The target is a DUF721 domain-containing protein from Candidatus Curtissbacteria, and the sequence used may be just one domain of it. Its site combines helical surface with loops, one near the N-terminus and another toward the C-terminus.

Target sequence: MFRPVGSLIGNLHLRSKSQDVILALQVKRIAQEQIAKTVRDLPQEAIAQIKVKSFSNGQLTILAPTLISLELKMRSEGLKDQINRAFGEEIIKKIVFRVK

The binder is a nanobody that starts as: QVQLQESGGGLVQPGGSLRLSCAASGFTLSDYMMRWYRQAPGEEREFVAFIISITGITNYADSVKGRFTISRDNGKNTLYLQMNSLKPEDTAVYFCVARLSSSSSSWGQGTQVTVSS

The predicted pose of the binder on its target:
Amino acid sequence: MFRPVGSLIGNLHLRSKSQDVILALQVKRIAQEQIAKTVRDLPQEAIAQIKVKSFSNGQLTILAPTLISLELKMRSEGLKDQINRAFGEEIIKKIVFRVK
Amino acid sequence: QVQLQESGGGLVQPGGSLRLSCAASGFTLSDYMMRWYRQAPGEEREFVAFIISITGITNYADSVKGRFTISRDNGKNTLYLQMNSLKPEDTAVYFCVARLSSSSSSWGQGTQVTVSS
């Protein structure tokens, strides 16, 4: 093995198909929790309309009505940071908001 | 300097147990998602288990579920893998891993586990 201990150069591949499936489920769950915390100042009826649709390739997709989506977009960097901190790595690269 | 050092590997008979340790230095282990991977001769690296940062939620590959337990001791800045009911198929070099930034992962040098009669 030629890679030094504690190398900052990442491995070329983390062969991890089963990890990817398990991780996506946890990302969606934790994202739902963090969204609710981020927008707890909104009416409960509005919060109930926010759904985490999917997570794939570092992209988290959130569905919400137009005005709620605009509010979430304004808070999106903070939300991304909260989710990533809960995991302890940069899991979320981008949050995409879709109007439902 | 970020470093991960695995230990606790060795030769064990089928059905036996080993506990692997991964000592972390240069960062606080509990702030990061930690993973175990393994690599058998001639094979690609295979995911074994992870533990996420804040909640401590754990998950496992199907091949080890129920037999292996990932844990950590934050006071010792150390990650563990308790391996029970070991099978010859578990023979591999085991690595602990942290992804510290979007462009880098820290890997230990690995510890050999050999399960043979």

Residues are numbered sequentially along each chain, not by an antibody scheme. All structures here are computed, and each verdict reflects a predicted interface rather than a measured affinity.

At the start, the binder's CDR2 and framework Phe47 lie against a target helix bearing Gln19, Ile22, Leu23, Gln26 and Ile30. CDR1 and CDR2 hydrogen-bond to the target's backbone from Ala86 to Gly88, CDR3 reaches its Glu89 and Glu90, and framework Tyr37 and Trp107 touch its Leu14. Each mutant is made from, and compared with, the best design so far, the incumbent.

The first mutant carries M33R and I52W, and the modelled interface deteriorates. In the incumbent, CDR1 Met33 packs against the target's Leu23, Phe87 and Glu89 and makes backbone hydrogen bonds with Phe87 and Gly88, while CDR2 Ile52 rests on the target's Ile30 and Phe87. The mutant has no reliable pose. Added charge or bulk may suit this largely hydrophobic patch poorly.

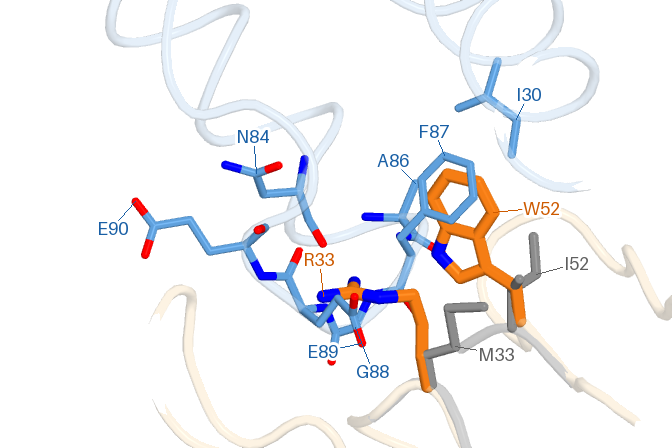
M33R and I52W are laid onto the earlier pose near the target's Ile30, Phe87 and Glu89, with old side chains gray, new ones orange and target residues blue. Throughout, dashed lines are the polar contacts of just the one model drawn; the description keeps to bonds found in a majority of the models.

With I57T and S105L, the modelled interface improves, and both are kept. CDR2 Ile57 packs against the target's Gln26, whereas Thr57 hydrogen-bonds to its Arg29, a polar partner suited to a hydroxyl. In CDR3, Ser105 only grazes the target, and Leu105 makes no steady contact. The pose also shifts: the binder's Arg99 gains a salt bridge to Glu89, its Asn59 meets Gln26, and its Ser53 stops packing on Phe87. Neither mutation can take sole credit.

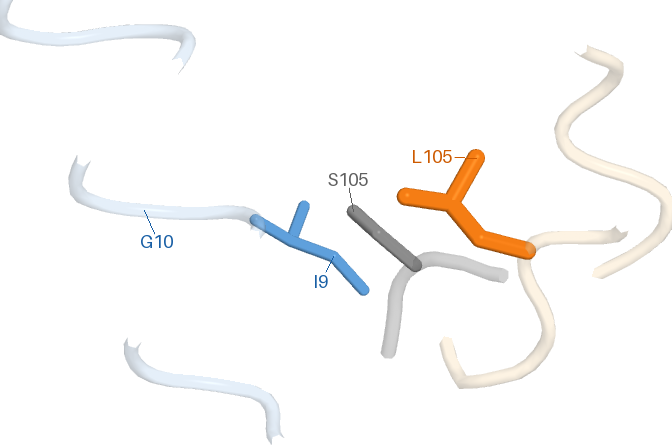
S105L is shown beside the target's Ile9 and Gly10.

M33L with I52L makes the modelled interface deteriorate sharply. Both binder positions stay hydrophobic, yet the mutant cannot be placed with confidence. Met33 and Ile52 share the target's Phe87 as a partner, and leucine branches differently from either, so shape may matter here as well as hydrophobicity.

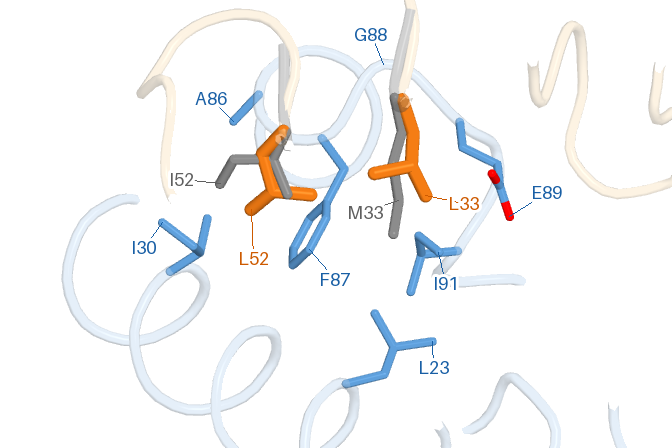
M33L and I52L are overlaid on the earlier pose near the target's Leu23, Ile30 and Phe87.

Next come Y32M and I54A, and the modelled interface deteriorates greatly. CDR1 Tyr32 only brushes the target's Phe87 and Gly88, while CDR2 Ile54 packs against its Ala86 and shares a backbone hydrogen bond with it. Alanine could keep that bond in principle, so the contacts do not fully explain why no dependable pose emerges.

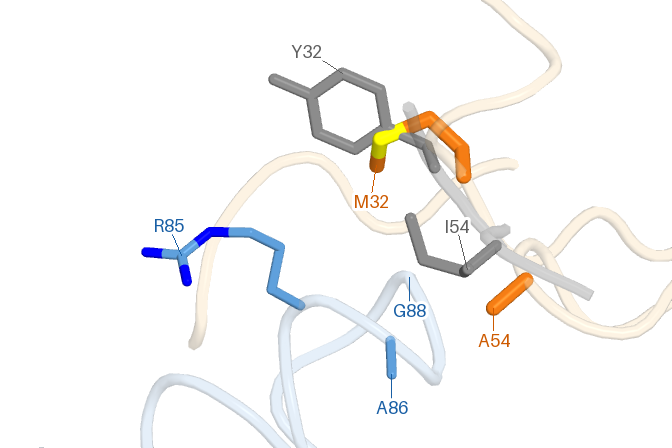
I54A and Y32M appear with the target's Arg85, Ala86 and Gly88.

T58A and N59S, both in CDR2, improve the modelled interface and pass into the incumbent. Neither Thr58 nor Ala58 holds a target contact. Asn59 packs against the target's Ile22 and Gln26 and hydrogen-bonds to the latter, whereas Ser59 hardly reaches them. The contacts do not explain the gain, though smaller side chains might let the loop settle against the helix.

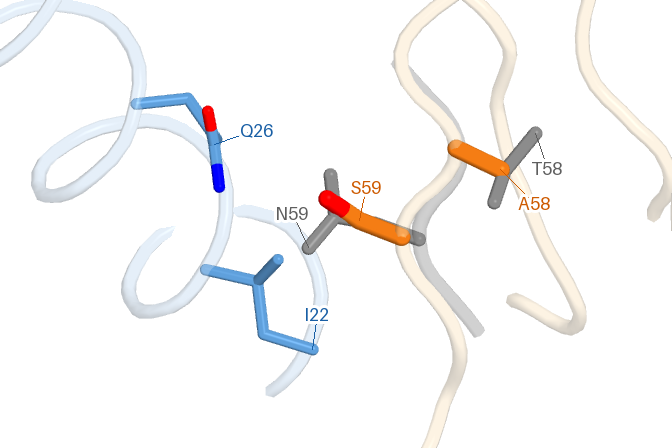
N59S and T58A are shown with the target's Ile22 and Gln26.

Combining D31G, R35Q and R99S brings a steep deterioration of the modelled interface. CDR1 Asp31 is marginal, but CDR1 Arg35 packs against the target's Leu14, hydrogen-bonds to its Gln19 and joins CDR3 Arg99 in salt-bridging its Glu89. Removing both positive charges from that carboxylate is a likely reason the pose becomes uncertain.

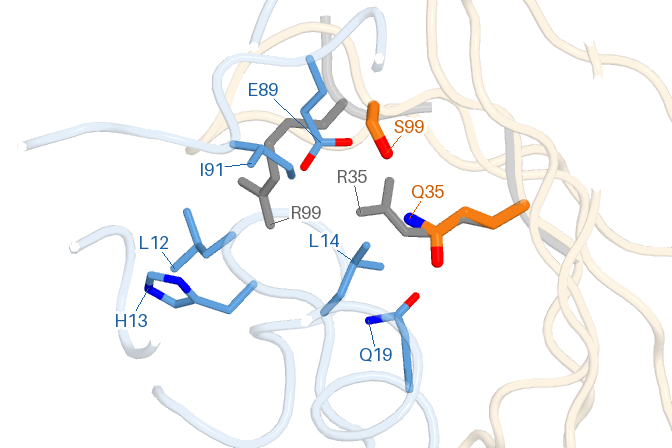
R35Q and R99S are overlaid on the earlier pose near the target's Leu14, Gln19 and Glu89.

Under R35Y and L105Y, the modelled interface deteriorates severely, with no trustworthy placement. Tyrosine cannot replace the salt bridge from the binder's Arg35 to Glu89. Leu105, which in this incumbent packs against the target's Leu12, His13 and Leu14, also gives way to a larger, more polar ring that may fit that loop less well.

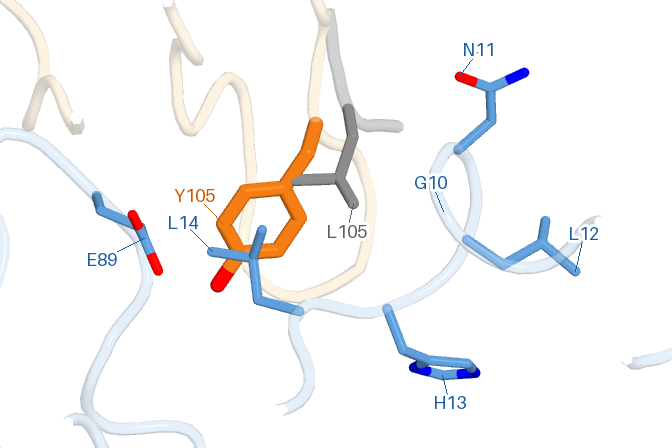
L105Y is laid onto the earlier pose beside the target's Leu12, His13 and Leu14.

The mutant with I52D and S103T shows a large deterioration in the modelled interface, and its pose is unresolved. CDR3 Ser103 scarcely touches the target's Asn11. The likelier cause is Asp52, which puts a carboxylate where Ile52 meets the target's nonpolar Ile30 and Phe87.

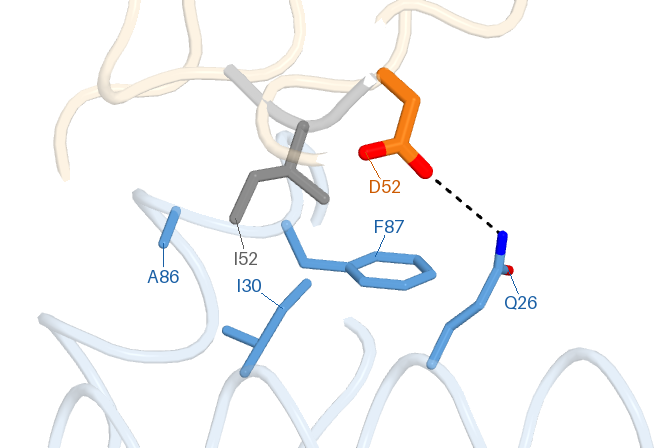
I52D is shown with the target's Gln26, Ile30, Ala86 and Phe87.

S53A and I54S together cause the modelled interface to deteriorate markedly. In the incumbent, CDR2 Ser53 makes backbone hydrogen bonds with the target's Ala86 and Phe87, and Ile54 with Ala86. The mutant finds no convincing pose. Side chains can influence such bonds through loop shape, but the contacts do not identify a cause.

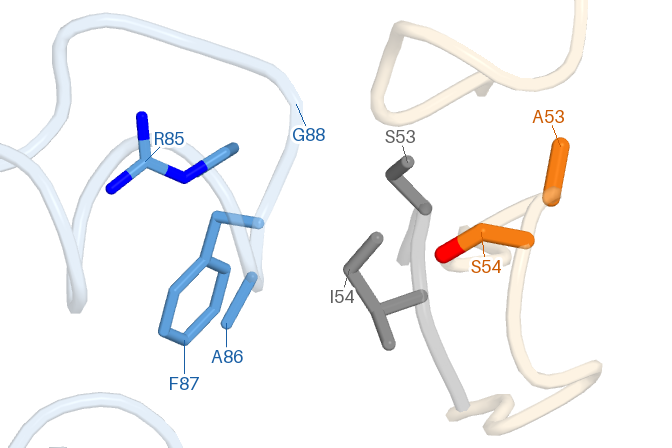
S53A and I54S are overlaid on the earlier pose along the target's Arg85 to Gly88.

When F50M is paired with R99D, the modelled interface deteriorates heavily and the pose is left in doubt. CDR2 Phe50 spreads its ring across the target's Ile22, Leu23 and Gln26, which a slender methionine may cover less well. Asp99 replaces a salt bridge to the target's Glu89 with probable repulsion.

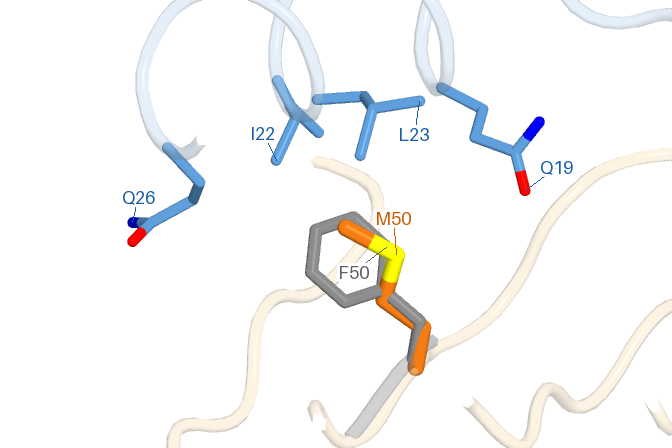
F50M is laid onto the earlier pose against the target's Gln19, Ile22, Leu23 and Gln26.

S53K, I54S and R99K follow, and the modelled interface improves, so all three are carried forward. Lys53 keeps the backbone bond to the target's Phe87, loses the one to Ala86 and adds packing on Gly88. Ser54 retains the contacts of Ile54 and adds a side-chain hydrogen bond to the backbone of Ala86. Lys99 still packs against the target's Glu89, though without a salt bridge, and the binder's Trp107 leaves Gly10. Since I54S fares badly alongside S53A, its value appears to depend on the accompanying residues.

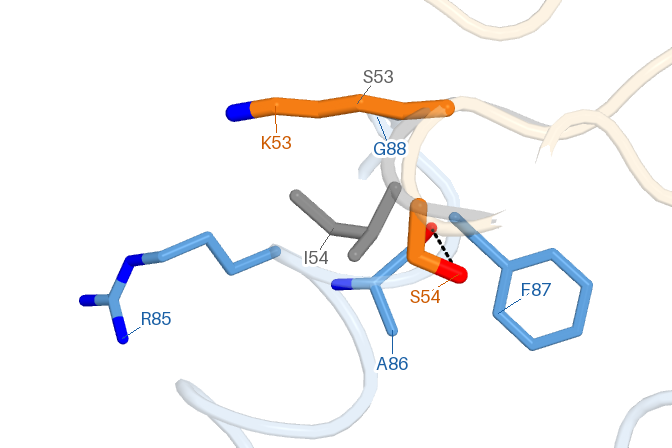
S53K and I54S are shown along the target's Arg85, Ala86, Phe87 and Gly88.

With S103N and S104L in CDR3, the modelled interface deteriorates drastically. Neither serine has a lasting target contact, so lost contacts cannot explain why the mutant has no secure pose. The larger side chains might alter how the loop folds.

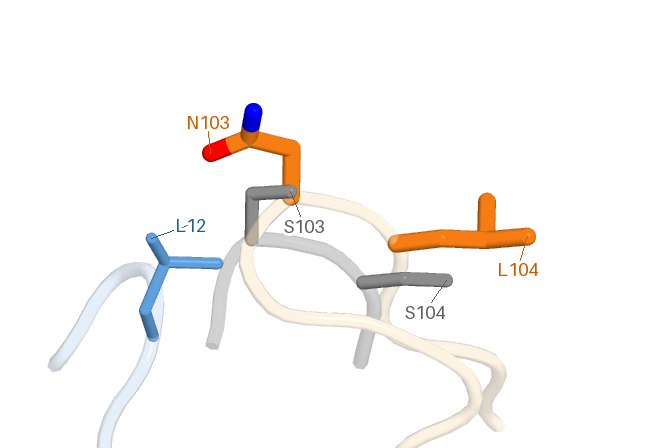
S103N and S104L are overlaid on the earlier pose near the target's Leu12.

M33K, K53A and K99R produce a major deterioration of the modelled interface, which has no well-defined pose. Lys33 brings a charge to where Met33 packs against the target's Phe87, and Ala53 lacks the long chain of Lys53, which packs on Gly88. These are likelier causes than Arg99, which earlier incumbents accommodate.

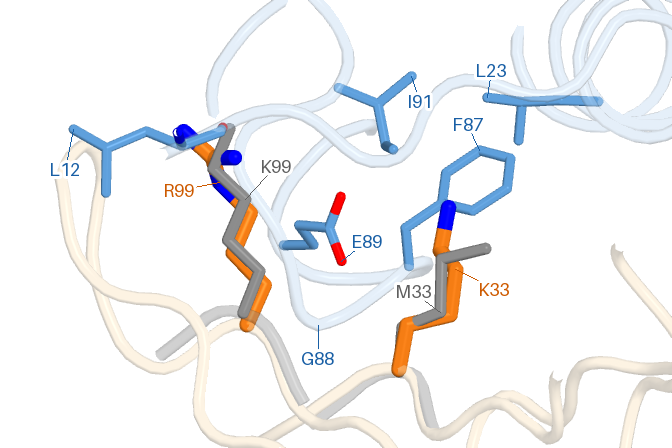
M33K and K99R are laid onto the earlier pose near the target's Leu23, Phe87 and Glu89.

For V97T with K99R, the modelled interface deteriorates. Arg99 restores the salt bridge to the target's Glu89, but CDR3 Thr97 loses the packing that Val97 makes against its Leu14. As the pose shifts, the binder's Arg35, Tyr37 and Leu105 lose packing on Leu14, Ser16 and Leu12, respectively. The regained charge pair seems not to make up for a looser fit along this loop.

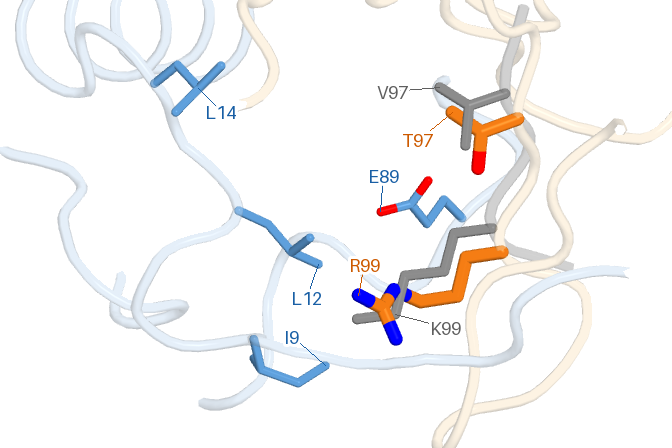
K99R and V97T appear with the target's Leu12, Leu14 and Glu89.

Introducing R35D and S54D makes the modelled interface deteriorate badly, and no credible pose remains. Asp35 reverses the charge facing the target's Glu89. Asp54, normally ionized, cannot donate a hydrogen bond to the backbone of the target's Ala86 as the Ser54 hydroxyl can.

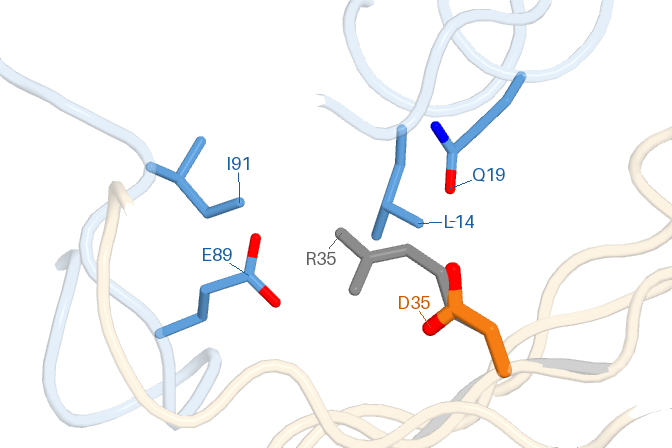
R35D is overlaid on the earlier pose near the target's Leu14, Gln19 and Glu89.

M33Y and T57E leave the modelled interface greatly deteriorated. The binder's Thr57 now only skims the target's Gln26 and Arg29, and although glutamate could pair with that arginine, no firm pose supports the idea. Tyr33 may fit poorly where flexible Met33 lies against the target's Phe87 and Glu89.

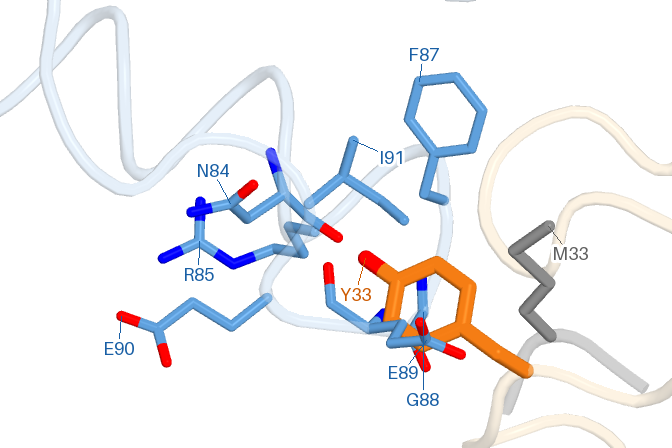
M33Y is laid onto the earlier pose beside the target's Phe87, Gly88 and Glu89.

With S54R and S59Y, the modelled interface deteriorates sharply, and the binder's position is uncertain. Arg54 gives up the short hydroxyl that bonds to the target's Ala86. Tyr59 adds a large ring where serine just reaches the target's Ile22 and Gln26, and may crowd the helix.

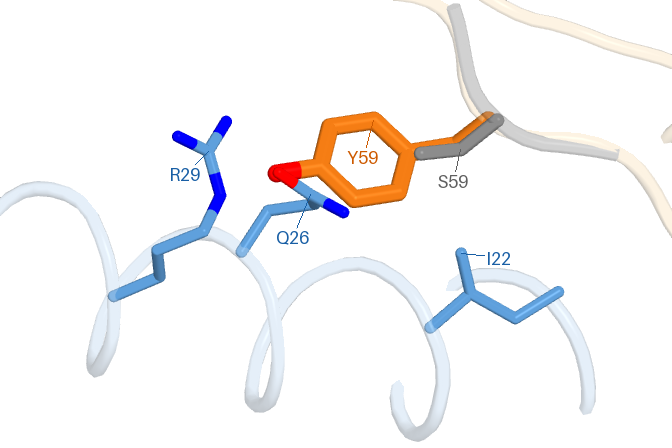
S59Y is overlaid on the earlier pose near the target's Ile22, Gln26 and Arg29.

Y32F, S54G and L105W together make the modelled interface deteriorate. Phe32 stays as peripheral as Tyr32. Gly54 loses its hold on the target's Ala86, and Trp105 does not keep the packing of Leu105 against Leu12, His13 and Leu14. The binder's Arg35 and Tyr37 also lose packing on Leu14 and Ser16. Its Thr57 regains a hydrogen bond to Arg29, apparently too little to offset losses at both ends of the site.

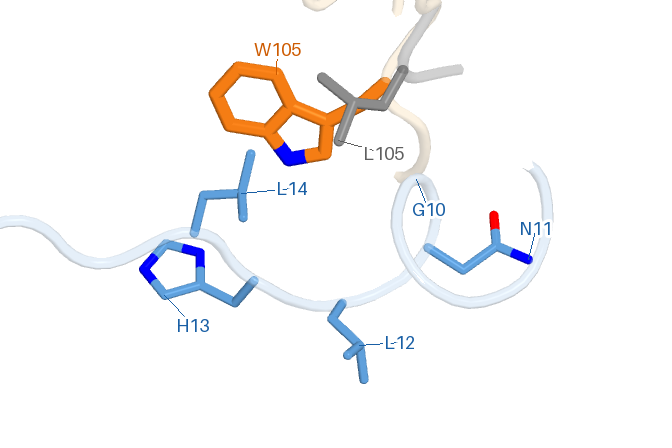
L105W is shown beside the target's Gly10 to Leu14.

Pairing I52M with S59N results in a severe deterioration of the modelled interface, with no reliable placement. Asn59 is tolerated in early incumbents, so suspicion falls more on Met52, whose unbranched chain may not reproduce the fit of Ile52 against the target's Phe87.

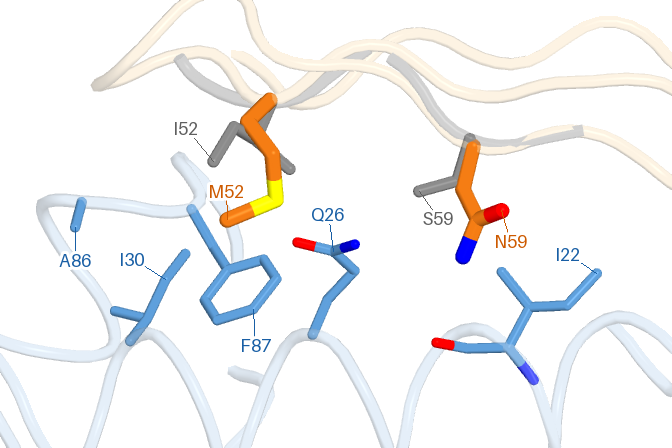
I52M and S59N are laid onto the earlier pose near the target's Ile22, Gln26, Ile30 and Phe87.

The best design overall carries S53K, I54S, I57T, T58A, N59S, R99K and S105L. Its modelled interface improves greatly on the start, though the prediction is only moderately confident.

Final sequence: QVQLQESGGGLVQPGGSLRLSCAASGFTLSDYMMRWYRQAPGEEREFVAFIIKSTGTASYADSVKGRFTISRDNGKNTLYLQMNSLKPEDTAVYFCVAKLSSSSLSWGQGTQVTVSS

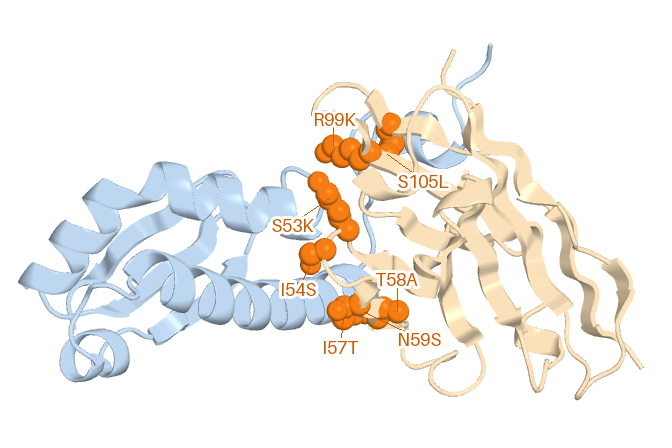
The whole final complex is shown with the target pale blue, the binder pale orange and side chains that differ from the start as orange spheres.

The predictions favor a binder that holds three parts of this target, though no mutation is tested alone, so each preference is an inference. Along the target's Ala86 to Glu89, they favor backbone pairing through binder positions 33, 53 and 54, with hydrophobic Met33 and Ile52 against Phe87. A long Lys53 and a hydrogen-bonding Ser54 work in combination with Lys99. The target's Glu89 is best met by positive charge at binder position 35, where arginine also reaches Gln19, while position 99 accepts lysine or arginine.

On the target helix from Gln19 to Gln26, the predictions favor the aromatic faces of the binder's Phe47 and Phe50, with small residues at 57 to 59. Around the target's Leu12 to Leu14, they favor aliphatic Val97 and Leu105, supported by framework Tyr37 and Trp107. They disfavor mutants that replace Met33 or Ile52, even conservatively, remove Arg35, put acids opposite Glu89, place aromatic rings at 59 or 105, or enlarge Ser103 and Ser104 together.